The target is an ArsR family transcriptional regulator from Mesorhizobium.

Target sequence: MNLSQLSSDLDKAFASLADPTRRAILERLTHEGEVAVGELAERFPTSLTAVIKHIDVLCDAGLVRRTRRGRNVCCSLVPAPMAEAKAWLERNLAFWNSSFDRLGEIVDGDKE

Starting nanobody, numbered sequentially along the chain: QVQLVESGGGVVQPGRSLRLSCAASGSTDSIEVMGWYRQAPGKQRELVASINVGYGRPNYADSVKGRFTISRDNSKNTMYLQMNSLKPEDTAVYYCYAIVLEDDDGGYVESVEYWGQGTQVTVSS

Structure prediction before any mutation:
């Protein structure tokens, strides 16, 4: 995967997370593994149409996949794109934590 | 593949009723949602009503709640929209739509939307 494709995938991942319903869908899939589309829709105060469109956004971002199980269609997580978003966040948090730690050492050293 | 054919549009006076029908044919076993959008001149399509195939409740736009009723006859693969107490602002082309969850060639399932050709509803004196 080239750098341009990786950046595009990261953008889709973060954009897909900018919605509380989509985050709740991901949290449920994290805990339950695989959940039928109709069952997901019953857990939210919105229509099945709206839930399907949320799932479409998550699938387009590569975070969720749908598979047929008999007459049901089920959703599950695809972990790789989330891992890249996590890595990006961890690198930036490490920078800020490291900067605060260095500032603390300077202050402590001054106090002797 | 799914084909959708609307009927029942027309010209009526304010306060009157119309009933729209949408007949679905083709690979209808995989339809998850059927519903109606409408588009007034110069405006974007807006959701009017939808119904889950099998389970769940109908869903309505706020502007039509209490006046419109969506229903489905599973034995005929036909969906209906009963439109009561029609107002001039209901004037639009009404489109039947369906959301189908279809297998793709990778062993997964994709969401596909199918649309009818539209039927004109005009509410005027």
């Amino acid at each position: 995967m080239n750098l341009s494709q990786l950046s595009s995938d990261l953008d889709k991942a973060f954009a897909s997370l900018a919605d509380p319903t989509r985050r709740a869908i991901l949290e449920r899939l994290t805990h339950e593994g695989e959940v039928a589309v109709g069952e997901l829709a019953e857990r939210f105060p919105t229509s099945l149409t709206a839930v399907i469109k949320h799932i479409d956004v998550l699938c387009d971002a590569g975070l969720v996949r749908r598979t047929r199980r008999g007459r049901n269609v089920c959703c599950s997580l695809v972990p790789a794109p989330m891992a890249e978003a996590k890595a990006w966040l961890e690198r930036n948090l490490a920078f800020w934590n490291s900067s605060f730690d260095r500032l603390g050492e300077i202050v402590d050293g001054d106090k002797e | 593949q799914v084909q959708l054919v609307e009927s029942g549009g027309g010209v009526v006076q304010p306060g009157r009723s119309l009933r729209l029908s949408c007949a679905a044919s083709g690979s209808t076993d995989s339809i998850e949602v059927m519903g109606w959008y409408r588009q007034a001149p110069g405006k974007q399509r807006e959701l009017v009503a939808s119904i889950n195939v099998g389970y769940g409740r109908p869903n309505y736009a706020d502007s039509v709640k209490g006046r419109f009723t969506i229903s489905r006859d599973n034995s005929k693969n036909t969906m209906y929209l009963q439109m009561n107490s029609l107002k001039p602002e209901d004037t639009a082309v009404y489109y039947c739509y369906a959301i189908v969850l279809e297998d793709d060639d990778g062993g997964y399932v994709e969401s596909v939307e199918y649309w009818g050709q539209g039927t004109q509803v005009t509410v005027s004196s």

All structures and binding outcomes described here are computational predictions, and none has been measured.

## Mutant 1: V109E

Binder V109, in CDR3, hydrogen-bonds through its backbone to target R66 and packs against R66, T67, R68 and V73. V109E is predicted to destabilize the complex severely. The mutant has no reliable pose, but a carboxylate probably fits poorly in this closely packed spot, despite the nearby arginines. The starting sequence remains the working design.

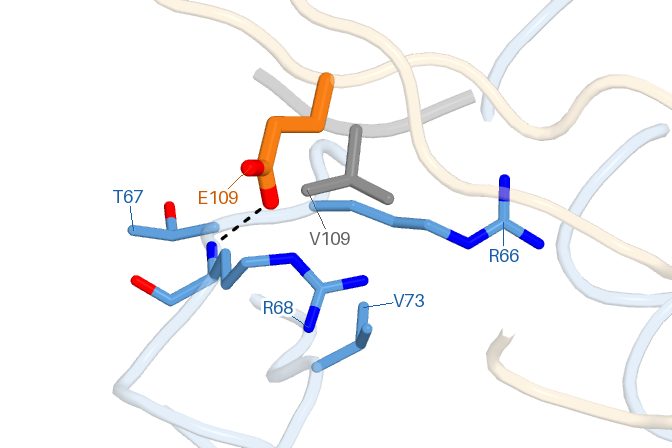
V109E beside target R66, T67, R68 and V73, with the old side chain gray, the new one orange and target residues blue. The close-ups each come from a single predicted structure, whose polar contacts are dashed; a bond that most other predictions lack is treated as absent in the text.

## Mutant 2: S111D

Binder S111, also in CDR3, hydrogen-bonds to target D56. With S111D, computed binding drops sharply, and the substitution is discarded. The mutant cannot be placed with confidence; aspartate likely replaces a hydrogen-bond donor with a charge that repels D56.

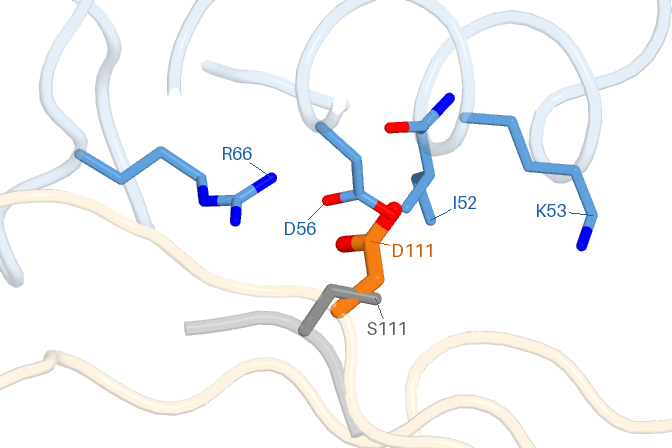
S111D laid onto the earlier design's pose, with target I52, K53, D56 and R66.

## Mutant 3: L101I

In CDR3, L101 rests against target V37 and V73, and its backbone hydrogen-bonds to R68. L101I brings a large predicted loss, so leucine stays. No dependable pose emerges. Since the two residues are isomers, shape is the likely cause: isoleucine branches nearer the backbone, which may distort the loop or its packing.

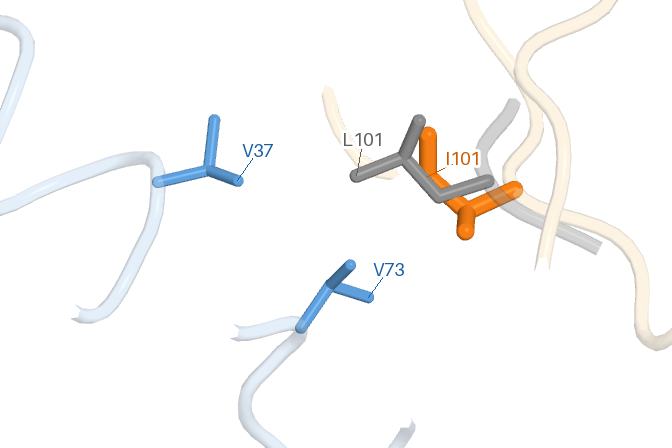
L101I with target V37 and V73.

## Mutant 4: I99D

The CDR3 residue I99 packs against target T49 and I52. I99D is predicted to impair binding and is not kept. The binding geometry becomes uncertain, plausibly because a charged group cannot supply the nonpolar contact that isoleucine makes with this helix.

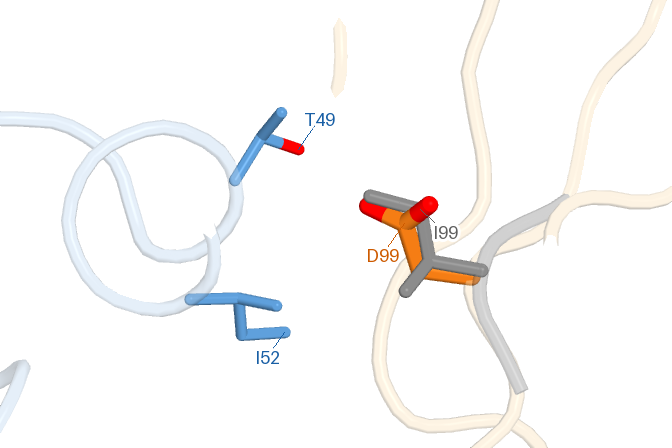
I99D with target T49 and I52.

## Mutant 5: S111H

S111H puts histidine in place of the serine that bonds to target D56. The result is a steep predicted loss, and serine is retained. Again the pose is unresolved. Histidine can donate a hydrogen bond, but its ring may be too bulky here; together with S111D, this suggests a need for a small, neutral donor.

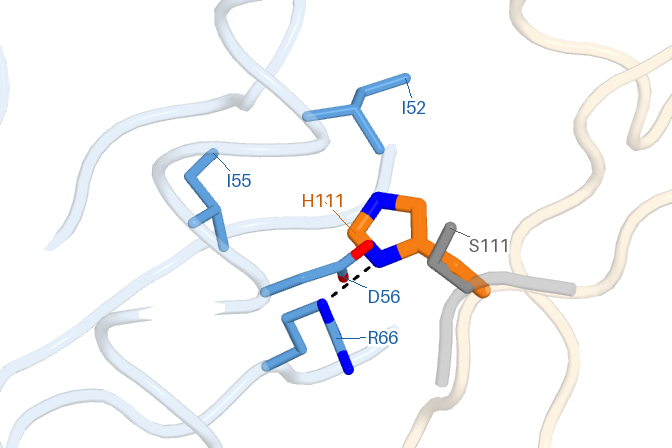
S111H with target I52, I55, D56 and R66.

## Mutant 6: L101F

L101F exchanges the leucine lying against target V37 and V73 for phenylalanine. It is predicted to stabilize the complex and enters the working design. F101 keeps those contacts and the backbone bond to R68, while also reaching target I52 and R66. The ring probably fills this largely nonpolar site more completely, without the early branching of isoleucine.

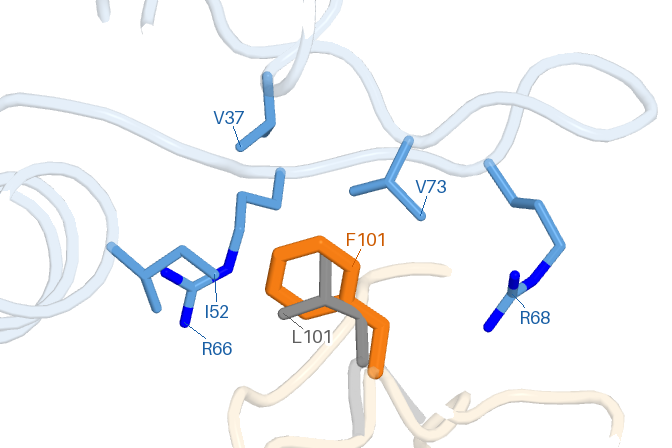
L101F with target V37, I52, R66, R68 and V73.

## Mutant 7: Y55N

Binder Y55, in CDR2, only grazes target G38 and E42. Computed binding goes up with Y55N, which is carried forward. N55 makes no persistent target contact in this model, so the contacts do not explain the gain.

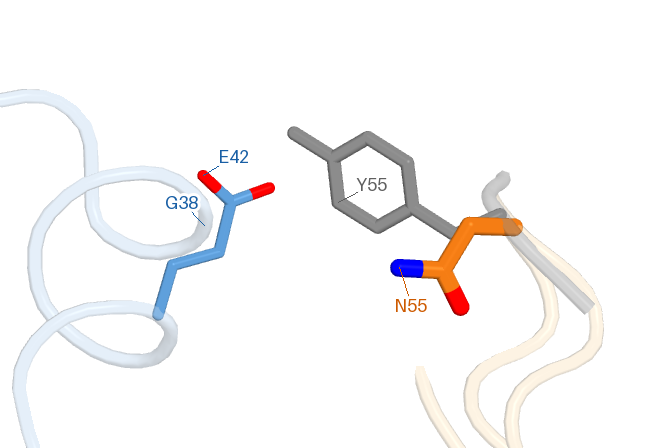
Y55N with target G38 and E42.

## Mutant 8: N52H, F101L, E102G

Binder N52, in CDR2, packs against target L48; F101 occupies the site around target V37, I52 and V73; and E102 brushes R68. Together, N52H, F101L and E102G are predicted to impair binding greatly, and the working design is unchanged.

H52 still meets L48 and the G102 backbone bonds to R68, but L101 no longer reaches I52. Binder Y108 loses its contacts with target R65 and T67, while binder R57 comes to rest against target E42. Poorer CDR3 packing may be responsible, though no single substitution can be blamed.

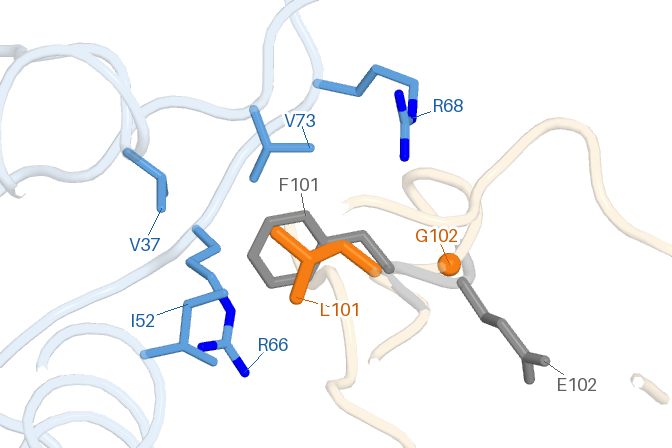
F101L and E102G with target V37, I52, R66, R68 and V73.

## Mutant 9: Y97L, E102R, D103G

In CDR3, Y97 hydrogen-bonds to and packs against target T49, E102 lightly touches R68, and D103 forms a salt bridge with R68. Combining Y97L, E102R and D103G gives a predicted loss, so none is kept.

L97 scarcely reaches T49, R102 remains marginal, G103 offers R68 only a backbone bond, and binder Y108 slips off T67. New interactions appear: binder R57 pairs with target E42, and binder D105 and G106 bond to the backbones of target G70 and R68, respectively. These apparently fail to make up for the lost side-chain interactions.

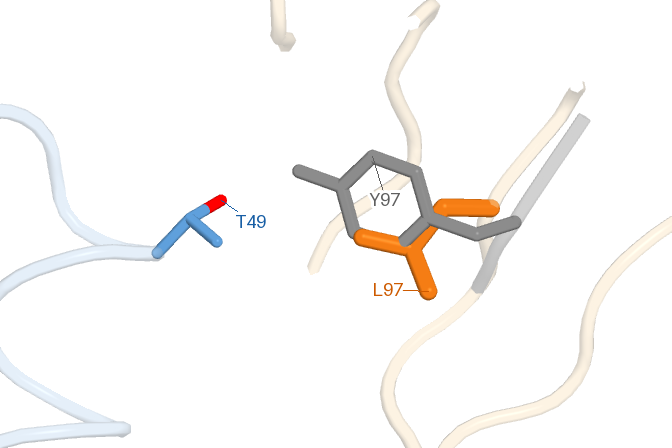
Y97L with target T49.

## Mutant 10: I99D, F101Y, E102Y

Binder I99 lies against target T49 and I52, F101 packs on V37, I52, R66 and V73, and E102 skims R68. With I99D, F101Y and E102Y, computed binding falls steeply, and the mutant is set aside. No credible pose is found. I99D was already unfavorable alone, and a hydroxyl at 101 may suit the nonpolar site poorly, but neither tyrosine is tested separately.

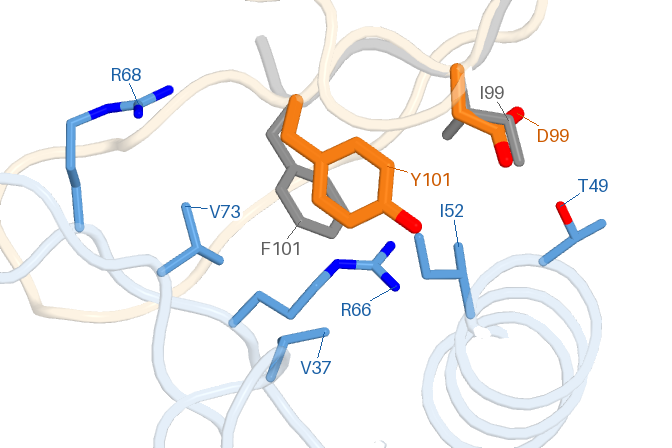
F101Y and I99D laid onto the earlier design's pose, with target V37, T49, I52, R66, R68 and V73.

## Mutant 11: N52T, F101L, Y108N

Binder N52 contacts target L48, F101 sits in its nonpolar site, and Y108 hydrogen-bonds to target R65 while packing against R65 and T67. The combination N52T, F101L and Y108N is predicted to destabilize the complex and is dropped.

T52 preserves the L48 contact, but L101 loses I52 and R66, and N108 has no lasting contact. Binder D103 gains packing on R68, whereas Y97 stops packing on T49 and V109 loses its backbone-to-backbone bond with R66. Removing both aromatic rings probably loosens CDR3 from the target's strands.

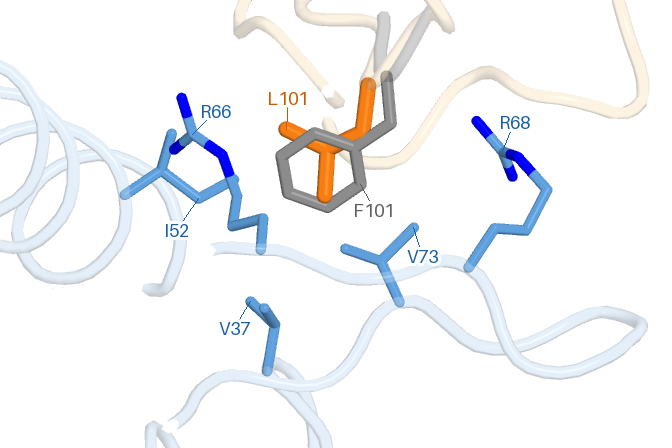
F101L with target V37, I52, R66, R68 and V73.

## Mutant 12: S30D, S50D, E113S

Binder S30, in CDR1, has no regular target contact; S50, in CDR2, just reaches target S47 and T49; and E113, in CDR3, forms a salt bridge with target K53. S30D, S50D and E113S together are predicted to improve binding, and all three join the working design.

D30 stays clear of the target, and S113 hydrogen-bonds to K53. D50 packs against S47 and hydrogen-bonds to T49 and to the backbones of L48 and T49. A carboxylate suits the free backbone amides at the start of a helix, which may help, but the gain belongs to the set as a whole.

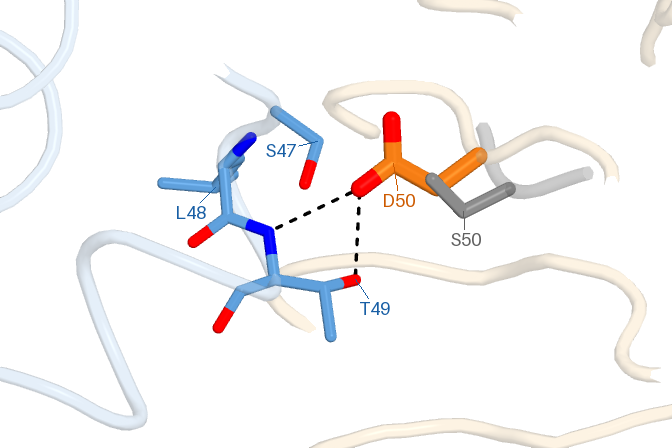
S50D with target S47, L48 and T49.

## Mutant 13: N59S

In CDR2, N59 packs against target S47. N59S leaves computed binding about the same, and the working design keeps asparagine. S59 makes the same contact, suggesting that either small polar side chain will serve.

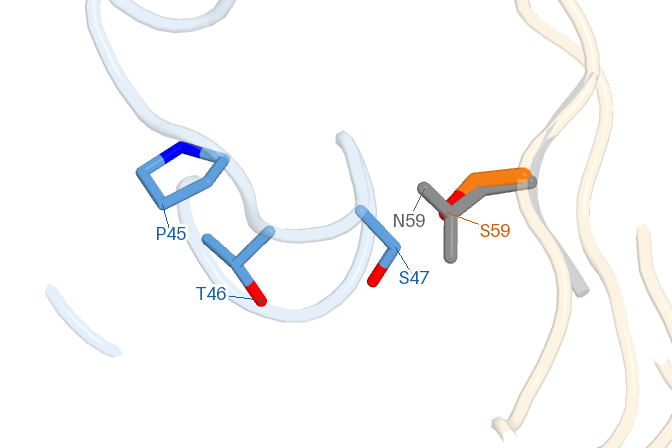
N59S with target P45, T46 and S47.

## Mutant 14: D50P

Binder D50 packs against target S47 and hydrogen-bonds to L48 and T49. D50P has little predicted effect and is not adopted. P50 retains the S47 contact without the hydrogen bonds, while binder V33 gains packing on target T49 and I52. That packing may compensate; either way, the aspartate's bonds appear dispensable.

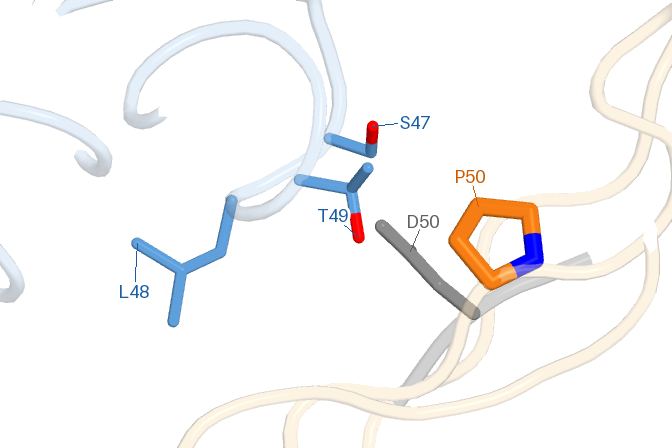
D50P with target S47, L48 and T49.

## Mutant 15: V33E, N55K, E102Q

Binder V33, in CDR1, packs against target L48, N55 hydrogen-bonds to target E42 in the current model, and E102 grazes R68. V33E, N55K and E102Q produce a large predicted loss, leaving the working design as it was.

E33 keeps the L48 contact and both packs against and hydrogen-bonds to T49, and binder Y37 bonds to target K53. However, K55 and Q102 hardly meet the target, D50 loses its bonds to the L48 and T49 backbones, and F101 loses R66. E33 may compete with D50 and bring unwelcome charge beside L48, although its effect is not isolated.

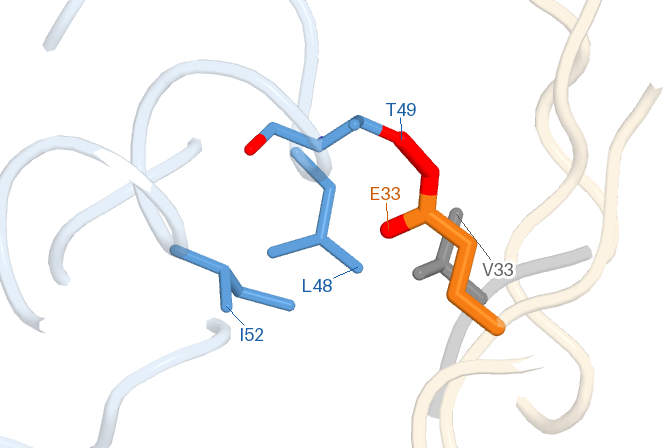
V33E with target L48, T49 and I52.

## Mutant 16: I99N, D103Y, S111M

Binder I99 packs against target I52, D103 pairs with R68, and S111 bonds to D56. I99N, D103Y and S111M are predicted to destabilize the complex strongly and are discarded. The pose cannot be established. The mutant gives up a nonpolar side chain, a negative charge and a small donor at once, and any of these could contribute.

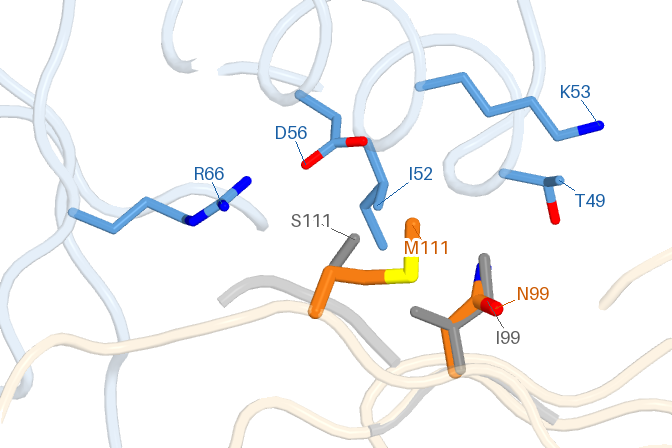
S111M and I99N with target T49, I52, K53, D56 and R66.

## What the predictions favor

The best design overall is mutant 12, which carries S30D, S50D, Y55N, L101F and E113S. It is predicted to bind far better than the starting nanobody, with moderate confidence in the modelled interface.

Final sequence: QVQLVESGGGVVQPGRSLRLSCAASGSTDDIEVMGWYRQAPGKQRELVADINVGNGRPNYADSVKGRFTISRDNSKNTMYLQMNSLKPEDTAVYYCYAIVFEDDDGGYVESVSYWGQGTQVTVSS

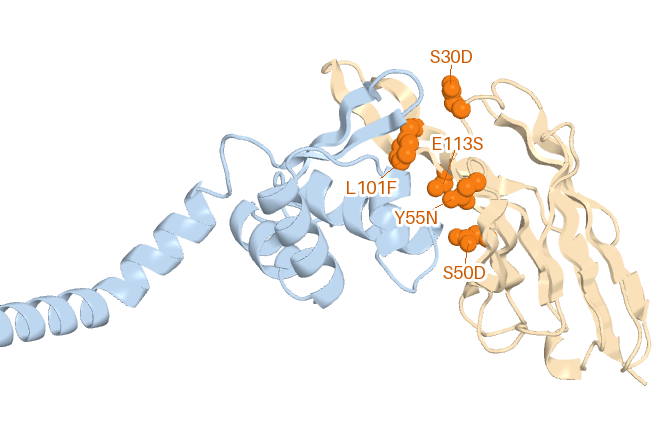
The final complex, with the target pale blue, the binder pale orange and side chains that differ from the start as orange spheres.

CDR3 carries most of the interface. The predictions favor phenylalanine at binder position 101, against target V37, I52, R66 and V73; nonpolar side chains at 99 and 109; and a small, neutral donor at 111, facing target D56. Evidence from combined substitutions also supports keeping Y97 at target T49, D103 at R68, Y108 at R65 and T67, and V33 at L48.

Other positions are more tolerant. Binder position 50 accepts aspartate or proline, 59 accepts asparagine or serine, and 55 does better with asparagine than tyrosine. Serine at 113 can meet target K53 without a salt bridge.

The predictions argue against acidic residues at binder positions 99, 109 and 111, a bulky ring at 111, and isoleucine at 101. They also disfavor combinations that gain scattered hydrogen bonds while giving up CDR3 packing.